Designing a nanobody against a Bacillales group-specific protein

The target is a group-specific protein from Bacillales, or possibly one domain of it: MIQVQVDEAEIRQIYLEKIQEKLDEIDNELVFWDRKELMRRTCLSWNTILKEFFYDSRFPKHKIGSKWMFPAEQTKVFLIEWLKEQRGAT

The starting nanobody, numbered sequentially along its chain like the target, is: QVQLVESGGGLVQPGGSLRLSCAASGSSSIFSRMGWYRQAPGEQRESVASMFKDGYANYADSVKGRFTISRDNAKNTVALQMNSLKPEDTAVYYCHALLVIRLDADSYWGQGTQVTVSS

Backbone model:
């Protein structure tokens, strides 16, 4: 049996590739994404989103009452930019 | 080729105002997002304000309520009205434009304009 040895950087690259695949998907049904939809679209846990980009000042987010809402089209633009920065980072 | 030209920097007293402007040439496309970054000596470049082509604006917490971003998509220009300036706002301000087509993102940067807030 081959033991899989995957470090954090390789796992991150796999996730970045999955985010890119999801961004290819055409979806015009929502104007805003909530937390669940952002997680679904990115395939990331909430803790990962908080760590990676939630506090980036370029990330478009709006708080309505106690909930975070993310404008769909602008969030897609930000995520494509962020993804490219991760793929080019060394 | 895309070229961004900034103007409007300078020296101002605390509490004063400046308006930065940036014009893009060499692109027939409307940029997905235009905005401003700043960098003070010894610090990392940070996003200050940005505006998507539909008018949605983001601001760094440190400038909310004092700075206002605007853009004119037809002229490919973006401006930053900076009011109630503080010494902490002293930095080189860079215009930034982002073009996203499908899954590709291209960034373009201006040369920077110095803003100095000092008594």
């Amino acid at each position: 049996m081959i033991q899989v040895q995957v470090d954090e950087a390789e796992i991150r690259q796999i996730y970045l590739e999955k985010i890119q695949e999801k961004l290819d998907e055409i979806d015009n049904e929502l104007v805003f994404w909530d937390r669940k939809e952002l997680m679904r679209r990115t395939c990331l846990s909430w803790n990962t989103i908080l760590k990676e980009f939630f506090y980036d000042s370029r990330f478009p987010k709006h708080k309505i009452g106690s909930k975070w809402m993310f404008p769909a089209e602008q969030t897609k633009v930000f995520l494509i930019e962020w993804l490219k920065e991760q793929r080019g980072a060394t | 080729q895309v070229q961004l030209v900034e103007s409007g920097g300078g020296l101002v007293q605390p509490g004063g105002s400046l308006r930065l402007s940036c014009a893009a040439s060499g692109s027939s496309s409307i940029f997905s997002r235009m905005g401003w970054y700043r960098q003070a000596p010894g610090e990392q470049r940070e996003s200050v304000a940005s505006m998507f082509k539909d008018g949605y604006a983001n601001y760094a917490d440190s400038v909310k309520g004092r700075f206002t971003i605007s853009r004119d998509n037809a002229k490919n220009t973006v401006a930053l009205q900076m009011n109630s300036l503080k010494p902490e706002d002293t930095a080189v301000y860079y215009c930034h434009a982002l073009l996203v087509i499908r899954l590709d993102a291209d960034s373009y940067w201006g040369q920077g304009t110095q803003v100095t807030v000092s008594s």

Nothing here was measured, and every structure and effect on binding comes from a computer prediction.

1. What do R33F and Y56E do together? The binder's Arg33, in CDR1, forms a salt bridge with target Glu81 and lies against target Arg58 despite their like charges. Tyr56, in CDR2, rests on the target's Pro60, Pro71 and Gln74. Prediction: affinity is much lower, and the starting sequence stays as the best design so far. The variant has no reliable bound pose. Phenylalanine cannot form the salt bridge and glutamate puts a charge beside two prolines, so either could be responsible.

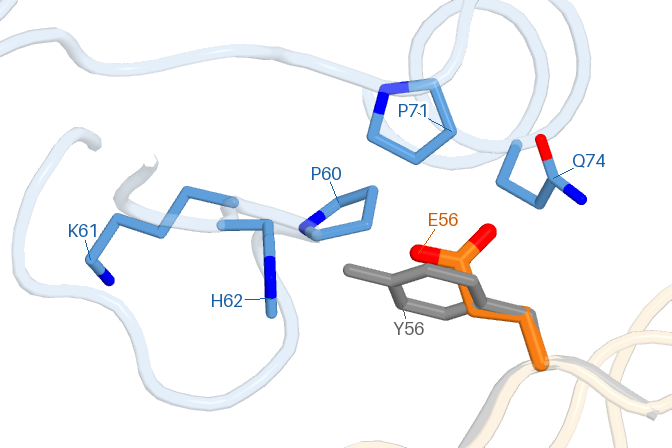
Y56E laid onto the earlier design's pose near target Pro60, Pro71 and Gln74, with the old side chain gray, the new one orange and target residues blue. In every panel, a dashed line is a polar contact in that particular model; a bond that most other predictions lack is treated as absent in the text.

2. How does the pair F52Y and N58T fare in CDR2? The binder's Phe52 sits against target Pro60, Gln74 and Val77, while Asn58 touches Pro60 and hydrogen bonds to the backbone of target Phe59. Prediction: affinity increases, and both substitutions are carried forward. Tyr52 keeps the ring's contacts and adds a hydrogen bond to the backbone of target Arg58, presumably through its hydroxyl. Thr58 bonds to the backbone of target Ser57, and the binder's Asp54 now leans on Gln74. The gain cannot be assigned to either substitution alone.

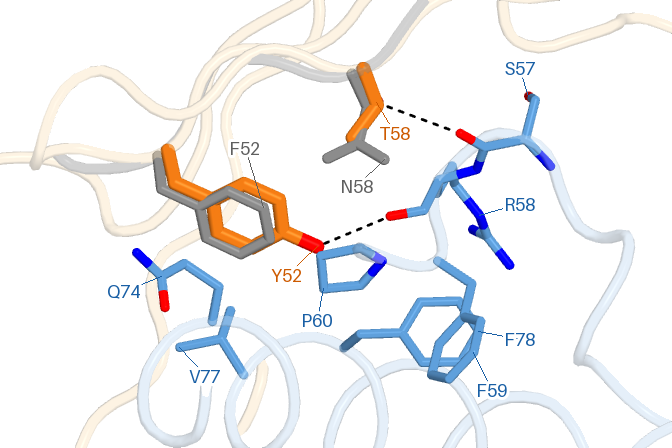
F52Y and N58T with target Ser57 to Pro60, Gln74 and Val77.

3. What comes of S28T with R102K? The binder's Ser28, in CDR1, has no lasting contact with the target, and Arg102, in CDR3, only grazes target Ile80. Prediction: affinity is essentially unchanged, and neither substitution is kept. Thr28 is just as detached, and Lys102 grazes the same residue. Conservative swaps at the margin probably have little to alter.

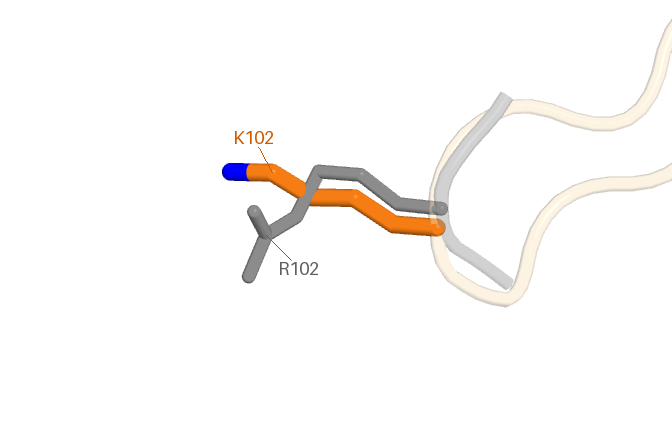
R102K, with no target residue close enough to be drawn.

4. What is the effect of R33L and L103A? The binder's Arg33 pairs with target Glu81 and lies along target Arg58, while Leu103 in CDR3 brushes target Ile80. Prediction: the variant comes out far behind. Leu33 scarcely reaches Glu81, and Ala103 still brushes Ile80. The binder's Thr58 also loses its hydrogen bond, and Ala105 leaves Ile80. The missing salt bridge is the likelier cause, though this pair does not isolate it.

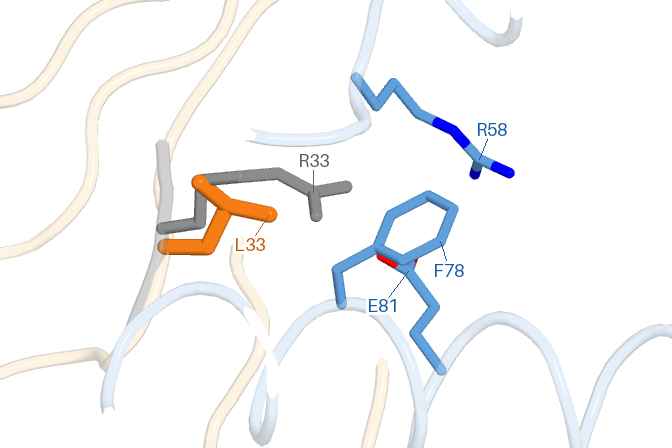
R33L with target Arg58, Phe78 and Glu81.

5. Where do Y56L and T58E lead? In the best design so far, Tyr56 contacts target Pro60, His62, Pro71 and Gln74, and hydrogen bonds to His62 and the Lys61 backbone. The binder's Thr58 bonds to the backbone of target Ser57. Prediction: affinity drops sharply. No dependable pose emerges. Leucine's side chain cannot hydrogen bond, and glutamate may sit poorly near the loop's backbone oxygens, but their effects cannot be separated.

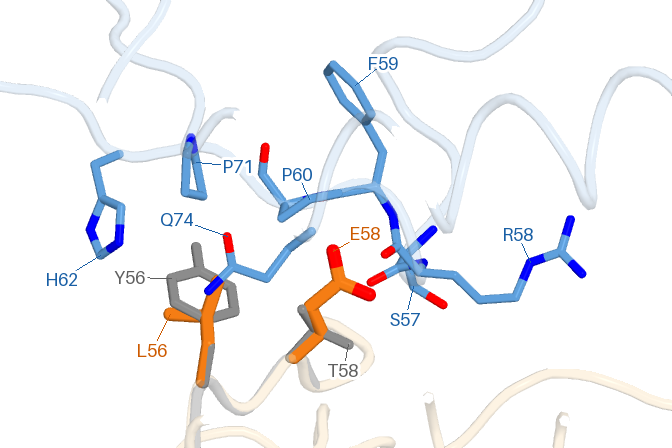
Y56L and T58E laid onto the earlier design's pose, beside target Ser57 to Pro60, His62, Pro71 and Gln74.

6. What does L98N do by itself? The binder's Leu98, in CDR3, rests against Glu81 on the target's helix. Prediction: affinity is far lower. The variant finds no convincing way to sit on the target. Although Glu81 is charged, its stem is hydrocarbon, and leucine probably covers that stem in a way that short, polar asparagine cannot.

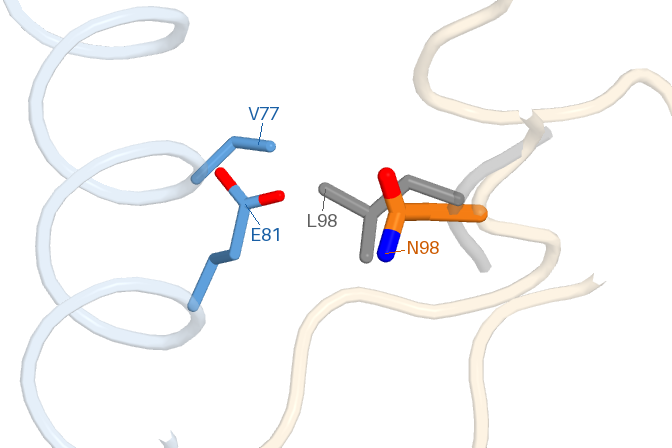
L98N laid onto the earlier design's pose, near target Val77 and Glu81.

7. How does Y52F combine with Y56N? The binder's Tyr52 bonds to the backbone of target Arg58 and contacts Pro60, Gln74 and Val77. Tyr56 spans target Pro60, His62, Pro71 and Gln74, with hydrogen bonds to Lys61 and His62. Prediction: the variant comes out about level and is not adopted. Phe52 keeps the packing without the hydrogen bond, while Asn56 bonds to His62 and touches Gln74. Neither the hydroxyl at 52 nor the ring at 56 seems indispensable, although the two changes could offset each other.

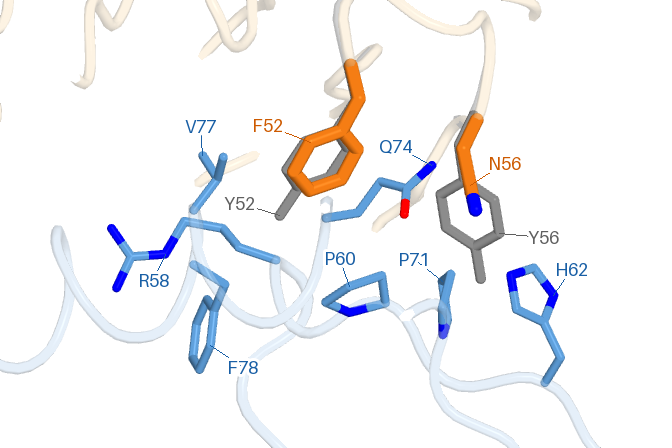
Y52F and Y56N with target Arg58, Pro60, His62, Gln74 and Val77.

8. What happens with T58G? The binder's Thr58 makes one hydrogen bond, to the backbone of target Ser57. Prediction: affinity is higher, so this becomes the best design so far. Gly58 hardly touches Ser57, the binder's Tyr56 lets go of target Pro71, and Ala105 leaves target Ile80. These losses do not explain a gain. Perhaps removing the side chain gives CDR2 room or flexibility to settle against the target loop.

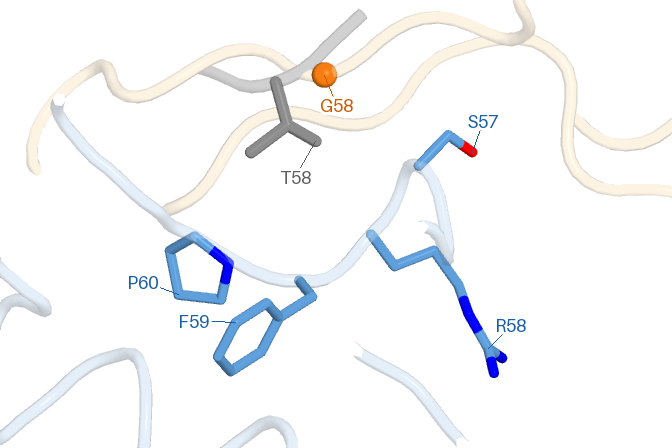
T58G beside the target loop from Ser57 to Pro60.

9. What follows from Y52F with G58L? The binder's Tyr52 bonds to the target Arg58 backbone and lies on Pro60, Gln74 and Val77, while Gly58 just skims target Ser57. Prediction: affinity decreases. Leu58 presses on target Arg58 and Pro60, and Phe52 loses both Pro60 and the hydrogen bond. The binder's Tyr37 and Tyr56 each give up a hydrogen bond too, despite gains elsewhere that include a salt bridge from Asp104 to target Lys84. Since Phe52 was tolerated alongside Asn56, crowding by leucine is a plausible but unproven cause.

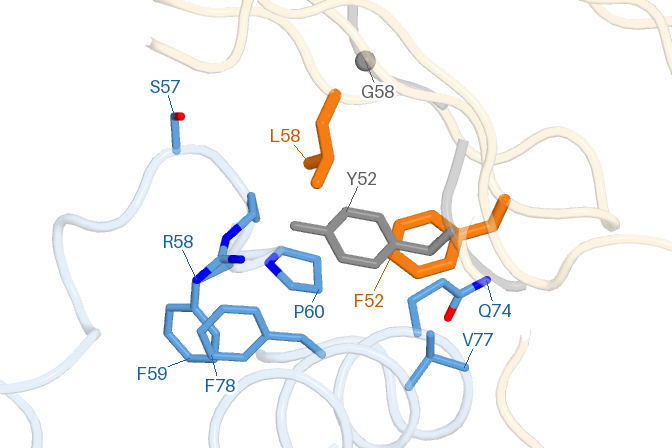
Y52F and G58L with target Ser57 to Pro60, Gln74 and Val77.

10. How does Y52L fare? The binder's Tyr52 connects two parts of the target, the loop at Arg58 and Pro60 and the helix at Gln74 and Val77. Prediction: the variant falls well behind. Its placement on the target is uncertain. Leucine is hydrophobic, but it probably lacks the reach and flat face needed to span both surfaces.

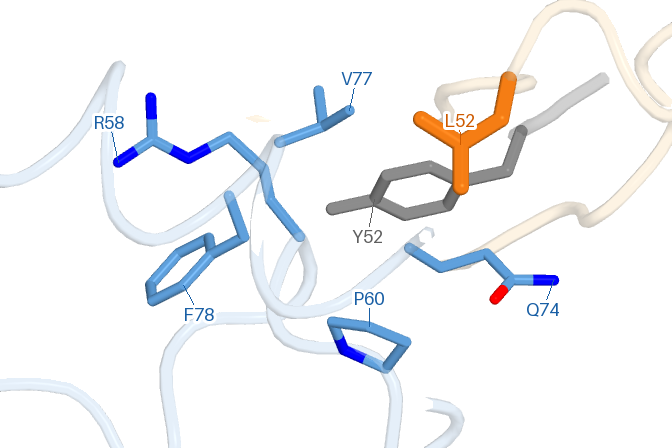
Y52L with target Arg58, Pro60, Gln74 and Val77.

11. What changes with L98F? The binder's Leu98 has a single partner, target Glu81. Prediction: affinity is lower. Phe98 reaches target Val77 and Ile80 as well as Glu81, and the binder's Ala105 gains contact with Lys84. However, the binder's Val100 loses Val77 and Leu103 loses Ile80. The ring appears to displace its CDR3 neighbours from the helix, so more contacts for one residue need not mean a better interface.

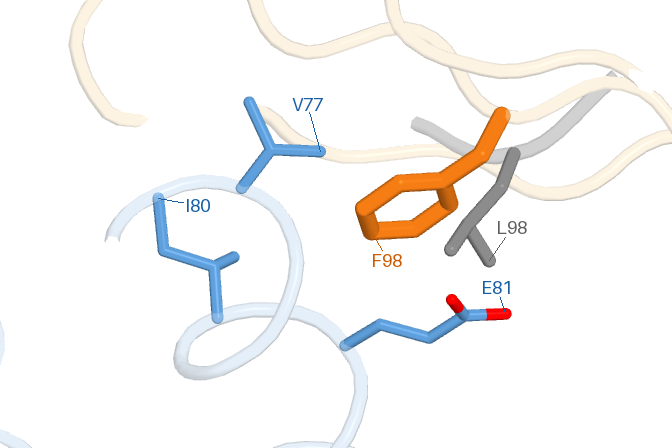
L98F with target Val77, Ile80 and Glu81.

12. What do S32G and A105T do as a pair? The binder's Ser32, in CDR1, touches target Val77, and Ala105, in CDR3, makes a backbone hydrogen bond with target Lys84. Prediction: the variant comes out behind. Gly32 has no stable contact. Thr105 keeps the hydrogen bond and adds Ile80, and the binder's Asp104 pairs with Lys84, but Val100 and Leu103 both come off Ile80. Poorer coverage of the helix's hydrophobic residues is a likely reason, and either substitution could contribute.

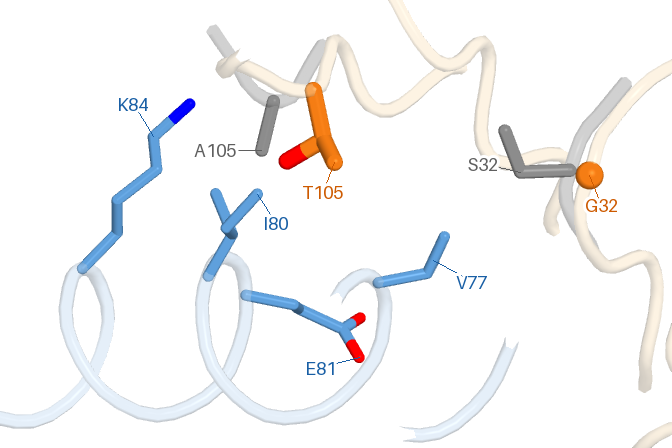
A105T and S32G with target Val77, Ile80, Glu81 and Lys84.

13. What is the result of Y52W? The binder's Tyr52 lays its ring on target Pro60, Gln74 and Val77 and bonds to the Arg58 backbone. Prediction: affinity decreases steeply. Trp52 retains all these contacts, and the binder's Ser47 and Tyr56 gain new ones with the target loop. Along the helix, though, the binder's Ser32, Asp54 and Val100 lose their packing on Val77, Gln74 and Ile80, respectively. The larger ring may wedge the binder away from the helix.

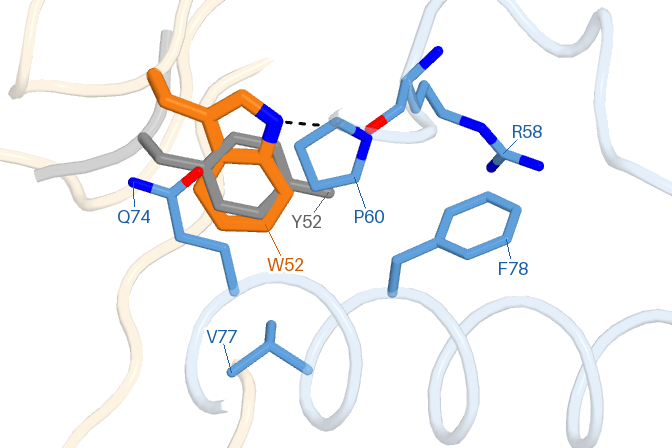
Y52W with target Arg58, Pro60, Gln74 and Val77.

14. And what about Y52I? This replaces the same binder tyrosine, which sits between target Arg58 and Pro60 on one side and Gln74 and Val77 on the other. Prediction: affinity is much lower. No trustworthy pose is found. Isoleucine branches close to the backbone and, like leucine, has no ring, which suggests that shape matters here beyond hydrophobicity.

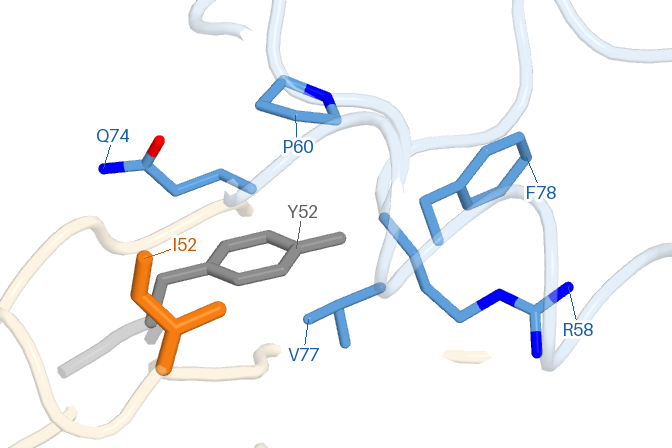
Y52I with target Arg58, Pro60, Gln74 and Val77.

15. How do Y52Q and D54T act together? The binder's Tyr52 contacts both the target loop and the helix, while Asp54 touches and hydrogen bonds to target Gln74. Prediction: the variant trails by a wide margin. Thr54 preserves the aspartate's contacts. Gln52 bonds to the Gln74 backbone and touches Gln74 and Val77, but no longer holds Arg58 or Pro60. The binder's Ser32 and Val100 also leave Val77, and Tyr56 loses its bond to target Lys61. Loss of the ring is the likelier cause, though a role for Thr54 cannot be excluded.

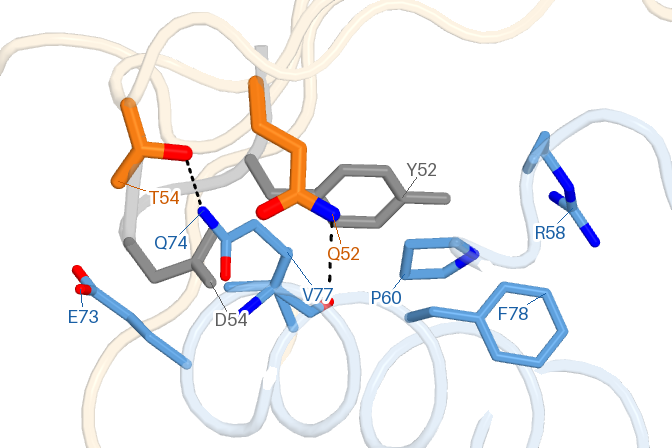
Y52Q and D54T with target Arg58, Pro60, Gln74 and Val77.

16. What comes of S50A with L98M? The binder's Ser50, in CDR2, lightly touches target Ser57 and Arg58, and Leu98 rests on target Glu81. Prediction: affinity falls a long way. Ala50 makes no consistent contact. Met98 touches Val77 as well as Glu81, while the binder's Val100 loses target Ile80. Methionine may unsettle CDR3 as phenylalanine seemed to, but these modest shifts do not account for so large a drop, and the lost serine hydroxyl may matter too.

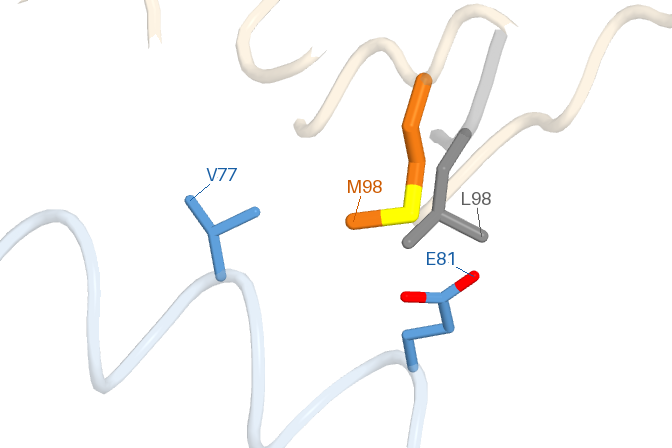
L98M with target Val77 and Glu81.

17. What does R33W do alone? The binder's Arg33 lies against target Arg58 and forms the salt bridge with target Glu81. Prediction: the variant comes out far behind. It has no well-defined pose. Tryptophan could in principle stack on an arginine and remove the repulsion between like charges, but it is bulky and cannot pair with Glu81. Together with the phenylalanine and leucine variants, this suggests that the salt bridge outweighs that repulsion.

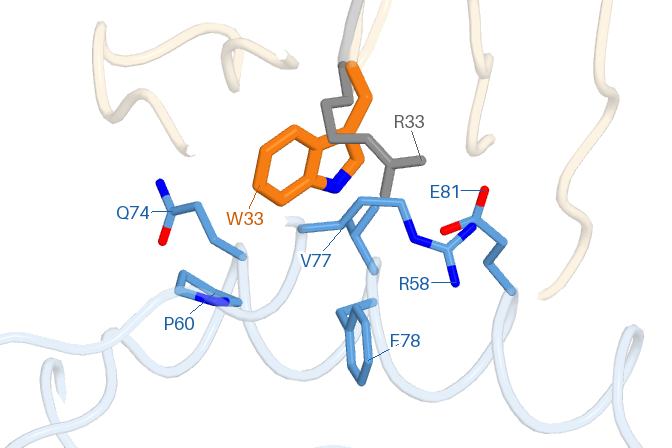
R33W laid onto the earlier design's pose, near target Arg58, Phe78 and Glu81.

The best design overall is variant 8, which differs from the start by F52Y and N58G. Its predicted affinity is much higher than that of the starting nanobody, and its modelled interface is of moderate confidence.

Its sequence is: QVQLVESGGGLVQPGGSLRLSCAASGSSSIFSRMGWYRQAPGEQRESVASMYKDGYAGYADSVKGRFTISRDNAKNTVALQMNSLKPEDTAVYYCHALLVIRLDADSYWGQGTQVTVSS

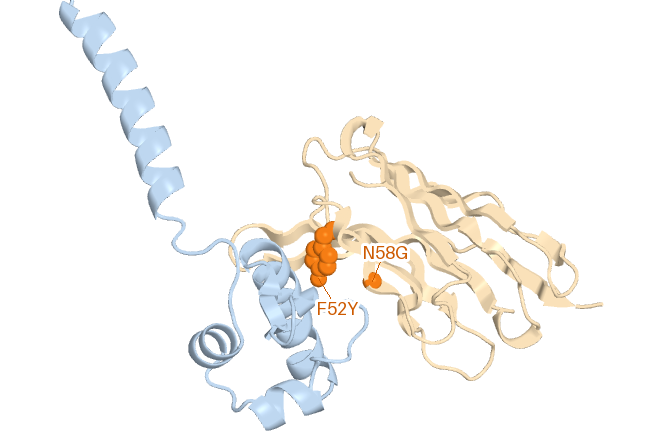
The whole final complex, with the target pale blue, the binder pale orange and the side chains that differ from the start as orange spheres.

The predictions favor a binder that holds both the target's loop from Ser57 to Lys61 and its helix from Gln74 to Lys84. Three binder positions stand out: arginine at 33 to pair with target Glu81, leucine at 98 to lie against that same glutamate, and a six-membered aromatic ring at 52 to span Pro60, Gln74 and Val77. Tyrosine there also bonds to the backbone of target Arg58. At binder position 58, glycine is preferred to threonine.

In support, the binder's Ser32, Val100 and Leu103 cover target Val77 and Ile80, while Tyr37, Asp54 and Ala105 hydrogen bond to target Arg58, Gln74 and Lys84, respectively. Binder position 56 appears to suit a side chain that can donate a hydrogen bond, such as tyrosine or asparagine.

The predictions disfavor hydrophobic replacements at 33, tryptophan or non-aromatic residues at 52, asparagine or phenylalanine at 98, and probably long side chains at 58. More broadly, they weigh against bulk that wins contacts for one residue while its neighbours lose their hold on the helix.